# Antibody Fv variants against a bacterial DUF951 domain-containing protein

Target, a bacterial DUF951 domain-containing protein: MKMKYKVNDIVTLKKGHPCGENKWEILRTGADIKLKCLGCDKIVWLTRLEFNKRIRKIQDKNGKFVSIVHYEPEDDE

Starting Fv (VH and VL, each numbered sequentially): VH: EVQLVQSGAEVKKPGSSVKVSCKASGGNFRRSAFSWVRQAPGQGLEWMGVIITVNGDANYAQKFQGRVTITADESTSTAYMELSSLRSEDTAVYYCARYGGRPPDEYSWGQGTLVTVSS VL: NFMLTQPHSVSESPGKTVTISCTRSSGNIRGSGLQWYQQRPGSAPTTVIYEHKKRLSGVPDRFSGSIDSSSNSASLTISGLKTEDEADYYCQSFEMFEYIVVFGGGTKLTVL

This is the structural model for those sequences.
């Protein structure tokens, strides 16, 4: 199965950061996911399992946030 | 520099309620999380709950669910904690602590409010 | 949810070095930040270290924080111990996405 998200994608989670922001840049993927809150620049680490449970939307190429469930990432071409 | 000033000490009877205030100066009140943490005599720090000021979301430790209410008033930059149905084991120092979300952005602590519950 | 486990007490002589551990039971020790607080008797806690290794302004550089990913733990190290360092020390972290704050049980540092 093709991974639906990659480094530099902007996502939303089930709940936002306590600073009030819910837009996150993915900085690393792997067994652990490194995230940066775009409201305050704080770094948060989640296991891949925890991240996959919490991700809700992903920003597409047009800047629109769409549900991760229905998202089709661009092909490598 | 963020400073948190809490309301004064209180003596309460069992079964009553107490409401402690925490006035913040400095920092960005809207982009803050305020926790309430208590410390019984000779004991460690016990987290009671938190409020996220920008949207009013609150979460409470299970032990206090149903007895604690945490609120915030942006117009006065003040957070509040109300604990109901007081018992003698609620005798403690109650602290507010602020997490601001921007560097350096860690808990700033209020001076503490002693609440004594006695018959 | 996770727990943070600290030793109940540690002691050391003035001028020496002490390390206080804080072990996280599950999830990543880095998480969404790990803090160290100092509490002298009769006083409110004050921040010493935030984001596992950063000193708050005004904290002496003999205080340092570190992380060991293999043991999923953090450490507060105090070198050149002074009698004024005698206090209780707490680590604290978050379960960020459920808005839960977790404190360690605290460590009493005695300077002999």
């Amino acid at each position: 199965m093709k991974m639906k998200y990659k480094v530099n994608d902007i996502v939303t989670l089930k709940k936002g950061h306590p600073c009030g922001e819910n837009k996150w840049e993915i900085l690393r993927t792997g067994a652990d996911i490194k995230l940066k809150c775009l409201g305050c620049d704080k770094i948060v680490w989640l296991t891949r399992l925890e991240f996959n449970k919490r991700i809700r939307k992903i920003q597409d190429k047009n800047g629109k946030f769409v549900s991760i469930v229905h998202y089709e990432p661009e092909d490598d071409e | 520099e963020v400073q948190l000033v809490q309301s004064g000490a209180e003596v309460k009877k069992p079964g009553s309620s107490v409401k402690v205030s925490c006035k913040a100066s400095g920092g960005n009140f809207r982009r803050s999380a305020f926790s309430w943490v208590r410390q019984a005599p000779g004991q460690g720090l016990e987290w009671m709950g938190v409020i996220i000021t920008v949207n009013g979301d609150a979460n409470y430790a299970q032990k206090f669910q149903g007895r604690v209410t945490i609120t915030a008033d942006e117009s006065t930059s003040t957070a509040y904690m109300e604990l109901s149905s007081l018992r003698s084991e609620d005798t403690a120092v109650y602290y507010c602590a602020r997490y601001g979300g921007r560097p350096p952005d860690e808990y700033s602590w209020g001076q503490g409010t002693l609440v004594t519950v006695s018959s | 949810n996770f727990m943070l486990t600290q030793p109940h007490s540690v002691s050391e002589s003035p001028g020496k070095t002490v390390t206080i551990s804080c072990t996280r039971s599950s999830g990543n020790i880095r998480g969404s930040g790990l803090q160290w607080y100092q509490q002298r008797p009769g006083s409110a806690p004050t921040t010493v270290i935030y984001e596992h290794k950063k000193r708050l302004s005004g904290v002496p550089d003999r205080f340092s924080g570190s992380i060991d990913s293999s043991s999923n733990s953090a450490s507060l190290t105090i070198s050149g111990l002074k009698t004024e360092d005698e206090a209780d020390y707490y680590c604290q972290s978050f379960e960020m996405f459920e808005y839960i704050v977790v404190f360690g049980g605290g460590t009493k540092l005695t300077v002999l």

All structures and binding outcomes described here were computed rather than measured.

## VL Ser32Lys

VL Ser32, in CDR-L1, lay against target Val44. The change to lysine left predicted affinity about level with that of the starting Fv, which remained the template. Lys32 only grazed target Trp45, suggesting that the longer side chain found no useful partner.

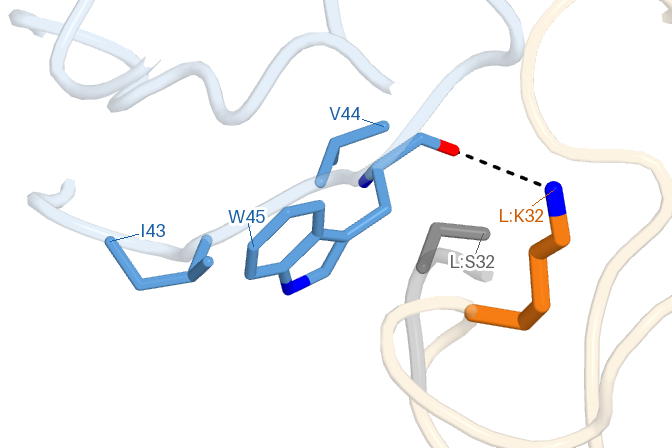
VL Ser32Lys with target Ile43, Val44 and Trp45, showing the old side chain in gray, the new in orange and target residues in blue. These views use one predicted model apiece and draw its polar contacts as dashes; only those that persist from model to model count as bonds in the text.

## VL Ser32Gly

The same serine, beside target Val44, was changed to glycine. This mutant was predicted to be about as good a binder as the template, which was retained. Gly32 only brushed target Ile43 and Val44, so the serine side chain probably contributed little.

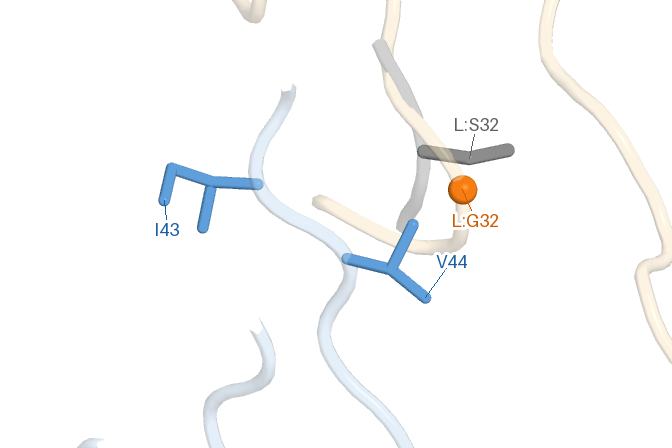
VL Ser32Gly with target Ile43 and Val44.

## VL Met96Asn

VL Met96, in CDR-L3, rested on target His17 and Pro18. With asparagine there, modelled binding became far worse, and the change was dropped. No reliable pose was obtained, but a short, polar amide may have been a poor substitute for methionine's nonpolar packing.

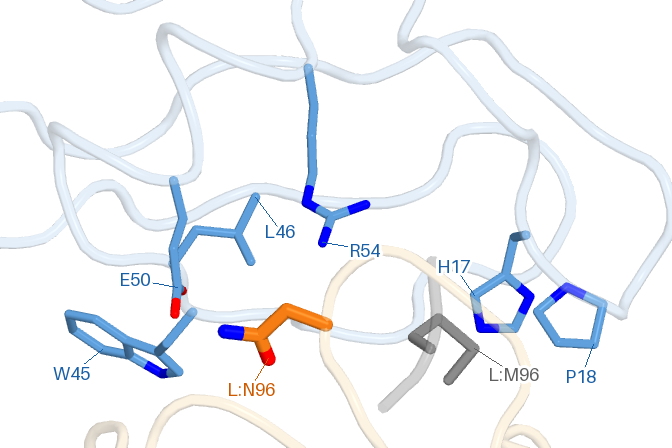
VL Met96Asn, superposed on the template pose, with target residues including His17 and Pro18.

## VH Ile52Trp

VH Ile52, in CDR-H2, touched target Pro18. The tryptophan mutant was computed to bind about as strongly as the template and was not kept. Trp52 still met Pro18. Elsewhere, VH Val54 reached target Cys19, while VL Tyr99 lost target Lys15 and Gly16, so gains and losses may have cancelled.

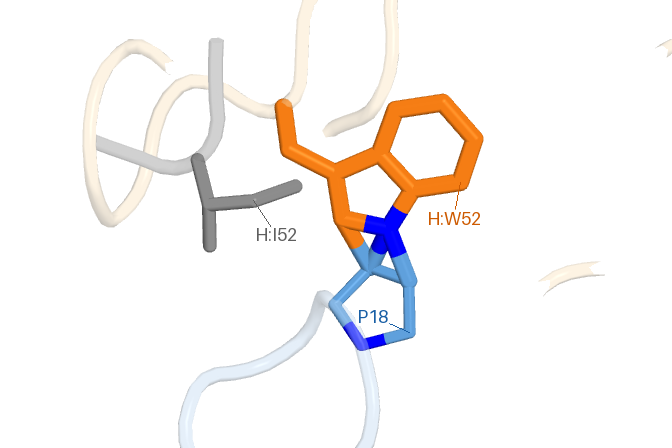
VH Ile52Trp with target Pro18.

## VL Tyr99Lys

VL Tyr99, in CDR-L3, lay along target Lys15 and hydrogen-bonded to the Gly16 backbone. The lysine mutant was expected to bind about equally well, and the template stood. Lys99 gave up both interactions and placed a like charge near Lys15. New hydrogen bonds, from VH Arg31 to the target Cys19 backbone and from the VL Phe97 backbone to target Lys15, may have compensated.

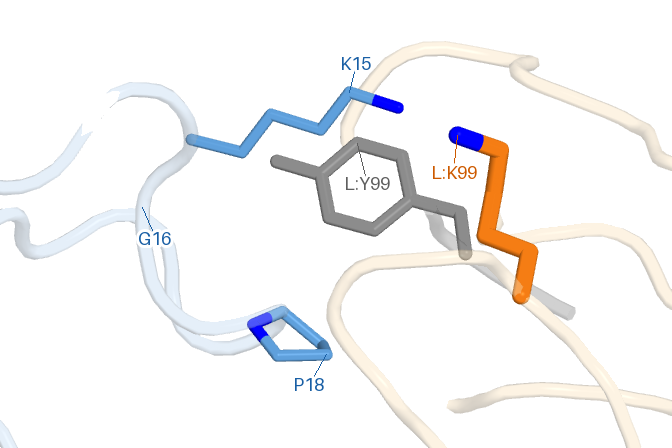
VL Tyr99Lys with target Lys15, Gly16 and Pro18.

## VH Tyr99Thr

VH Tyr99, in CDR-H3, had no persistent contact with the target. The change to threonine improved predicted affinity, and this mutant became the template. Thr99 made no lasting contact either, although VH Arg31 engaged target Cys19 and VL Glu98 lost its salt bridge to target Lys15. These contacts did not explain the gain, which may have arisen indirectly through loop conformation.

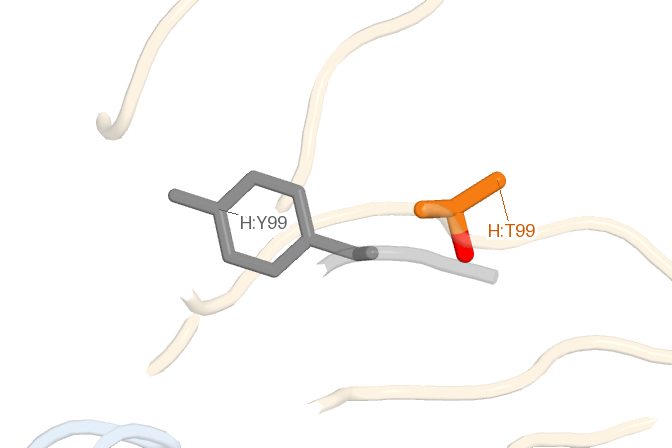
VH Tyr99Thr, with the earlier binder superposed on the mutant pose and no target residue close enough to draw.

## VH Val54Tyr

VH Val54, in CDR-H2, sat against target Gly20. The tyrosine mutant was modelled as a binder comparable to the template and was not adopted. Tyr54 met the same glycine, and its larger ring apparently added little.

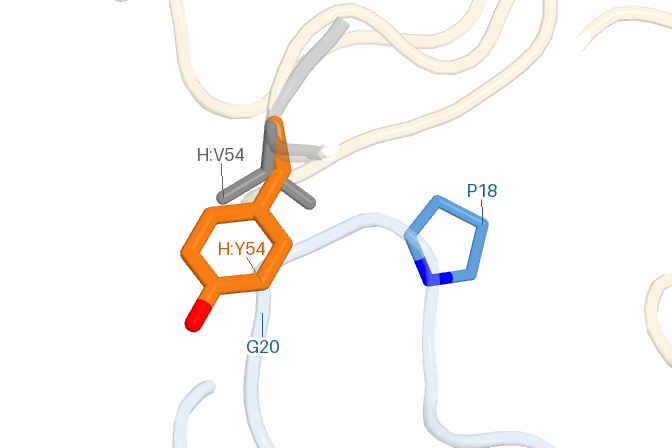
VH Val54Tyr with target Pro18 and Gly20.

## VL Tyr99Ile

VL Tyr99, still contacting target Lys15 and the Gly16 backbone, was changed to isoleucine. Predicted binding fell sharply, and tyrosine was retained. The mutant could not be placed on the target with confidence. Because lysine had been tolerated, loss of the ring alone seemed an insufficient explanation; a β-branched, wholly nonpolar side chain may have suited this loop poorly.

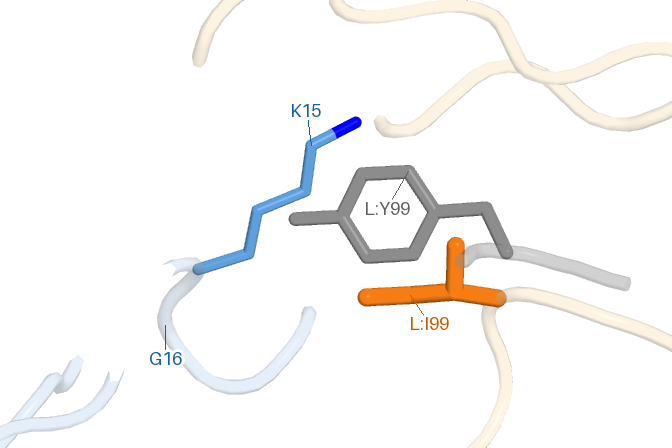
VL Tyr99Ile with target Lys15 and Gly16.

## VL Met96Ile

In the current template, VL Met96 touched target His17, Trp24 and Val44. The isoleucine mutant was computed to bind more strongly and became the template. Ile96 settled against target His17 and Pro18, while neighbouring VL Phe97 gained target Lys15 and Trp24. Together with the asparagine result, this suggested a preference for a hydrophobic residue, with the more compact isoleucine perhaps leaving room for Phe97.

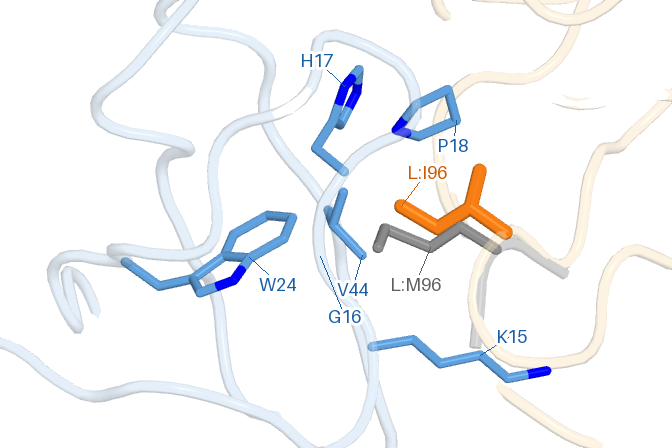
VL Met96Ile with target residues including His17, Pro18, Trp24 and Val44.

## VL Gly31Pro

VL Gly31, in CDR-L1, shared a backbone-to-backbone hydrogen bond with target Trp45. The proline mutant was expected to bind far worse and was discarded. Pro31 held no stable contact, and VL Arg30 also lost target Trp45. Proline lacks an amide hydrogen and restricts the backbone, either of which could have disrupted the pairing.

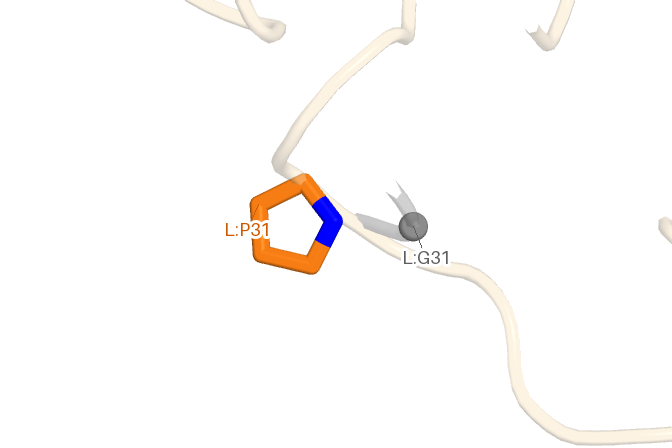
VL Gly31Pro, with the earlier binder superposed on the mutant pose and no target residue close enough to draw.

## VL Gly31Trp

The same glycine, paired with the target Trp45 backbone, was replaced by tryptophan. The change improved predicted affinity and was carried forward. Trp31 preserved the hydrogen bond and laid its side chain against target Trp45 and Thr47. The indole probably helped by burying more surface without disturbing the backbone pairing.

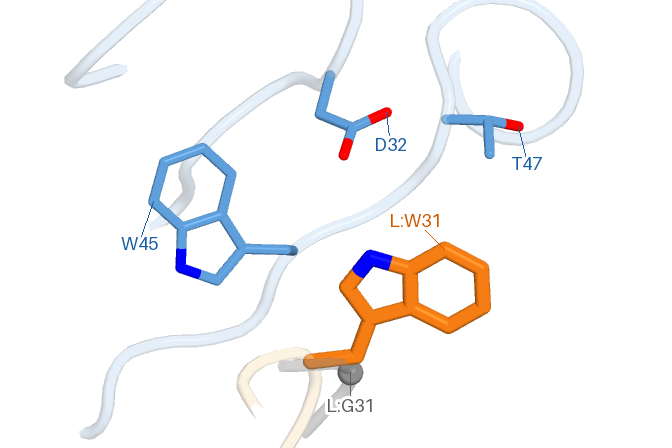
VL Gly31Trp with target Asp32, Trp45 and Thr47.

## VH Ala33Ile

VH Ala33, in CDR-H1, touched target Pro18. The isoleucine mutant was predicted to be a worse binder than the template, so alanine stayed. Ile33 still met Pro18, and polar contacts appeared between VL Trp31 and target Asp32 and between VL Glu51 and target Lys42. The contacts did not account for the decline, though crowding near Pro18 was possible.

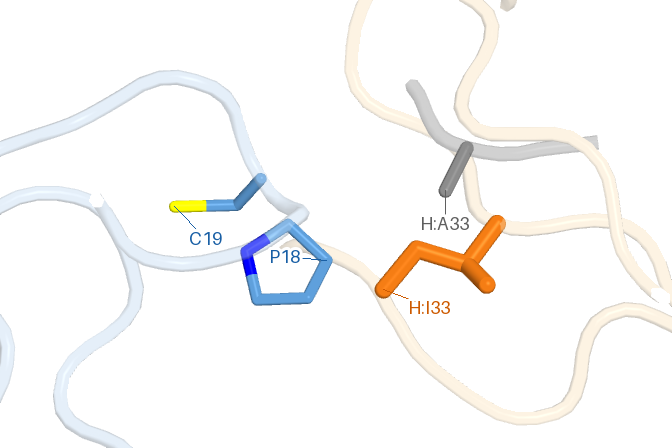
VH Ala33Ile with target Pro18 and Cys19.

## VH Thr99Tyr + VH Glu106Asp

In CDR-H3, VH Thr99, which lacked a persistent target contact, reverted to tyrosine, and VH Glu106, salt-bridged to target Lys42, became aspartate. With both changes, modelled binding improved, and the mutant became the template. Tyr99 remained unengaged and Asp106 kept the bridge, while VH Tyr107 gained target Lys42 and VL Ile96 regained target His17. The shorter acid may have drawn the loop closer, but neither change was tested alone in this template, so neither could be credited.

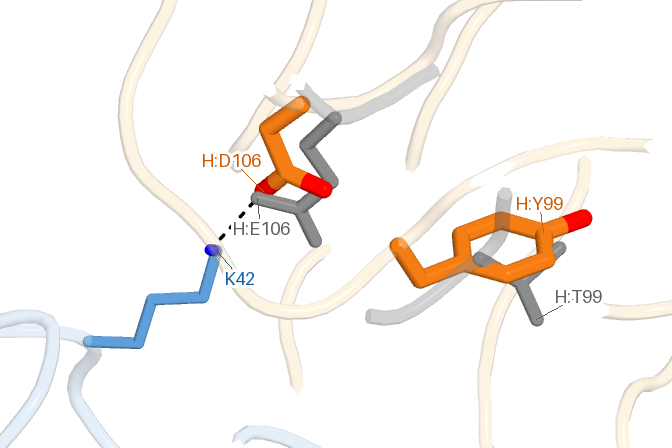
VH Thr99Tyr + VH Glu106Asp with target Lys42.

## VH Gly101Thr + VL Trp31Gly

VH Gly101 in CDR-H3, whose backbone hydrogen-bonded to target Lys42, became threonine, and VL Trp31, lying against target Trp45 and Thr47, reverted to glycine. The mutant was computed to bind less strongly than the template and was set aside. Gly31 kept only the backbone bond, Thr101 merely skimmed target Cys40 and Lys42, and VH Arg102 lost target Gly39 and Cys40. Removing the indole probably contributed, given its earlier benefit, but the threonine's effect could not be separated.

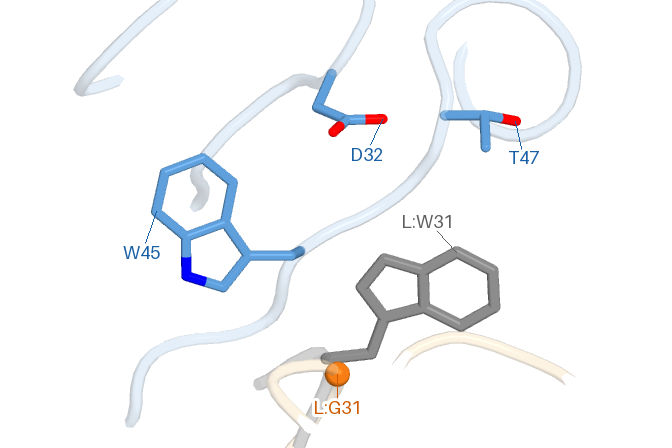
VL Trp31Gly with target Asp32, Trp45 and Thr47.

## VL Trp31Gly + VL Tyr99Leu

VL Trp31, on target Trp45 and Thr47, again became glycine, while VL Tyr99, contacting target Lys15, Gly16 and Pro18, became leucine. This mutant was expected to bind worse, and the template was kept. Gly31 retained only its backbone bond, Leu99 found no steady partner, and VH Ala33 lost target Pro18. Reduced packing at either changed position could have been responsible.

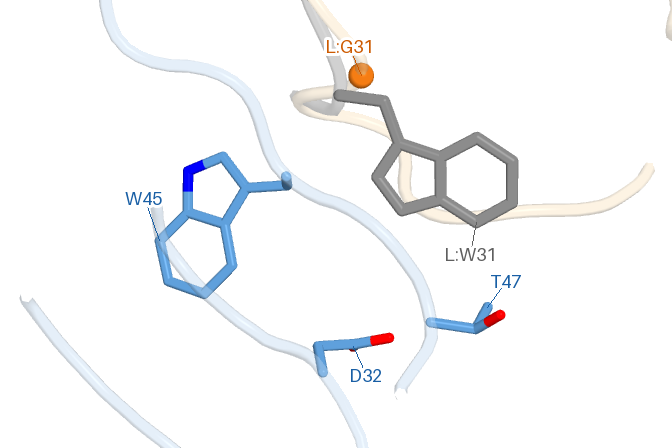
VL Trp31Gly with target Asp32, Trp45 and Thr47.

## VH Glu106Asp + VL Gly31Trp + VL Met96Ile

The best design carried these three net changes, VH position 99 having returned to tyrosine. It was predicted to bind far better than the starting Fv, with a confidently modelled interface.

Final Fv: VH: EVQLVQSGAEVKKPGSSVKVSCKASGGNFRRSAFSWVRQAPGQGLEWMGVIITVNGDANYAQKFQGRVTITADESTSTAYMELSSLRSEDTAVYYCARYGGRPPDDYSWGQGTLVTVSS VL: NFMLTQPHSVSESPGKTVTISCTRSSGNIRWSGLQWYQQRPGSAPTTVIYEHKKRLSGVPDRFSGSIDSSSNSASLTISGLKTEDEADYYCQSFEIFEYIVVFGGGTKLTVL

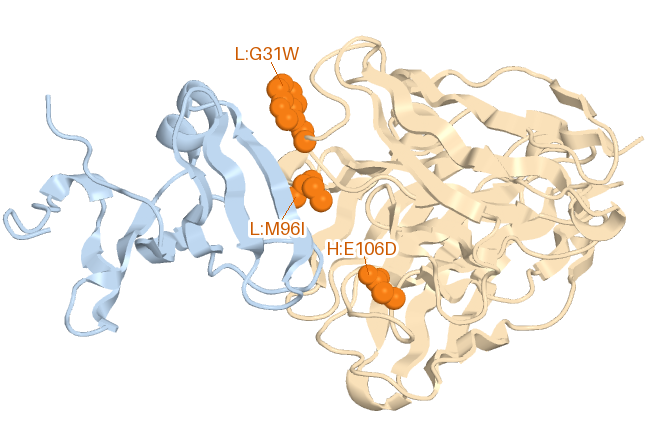
The final complex, with the target in pale blue, the binder in pale orange and side chains differing from the start as orange spheres.

## What the predictions favored

Along the target strand bearing Trp45, the predictions favored a backbone hydrogen bond from VL position 31, supplemented by a large aromatic side chain against target Trp45 and Thr47. In CDR-L3, they favored hydrophobic VL Ile96 against target His17, Pro18 and Val44, and VL Tyr99 at target Lys15 and Gly16, although lysine was tolerated there. VL Phe97, never varied, covered a largely nonpolar patch including target Leu13, Trp24, Val44 and Leu46.

Target Lys42 was met by an acid at VH position 106, together with VH Tyr107 and the VH Gly101 backbone. Beside target Pro18, a small residue was preferred at VH position 33, while extra bulk at VH positions 52 and 54 or VL position 32 brought no predicted benefit. The changes most clearly to avoid were proline at VL position 31, polar asparagine at VL position 96 and isoleucine at VL position 99.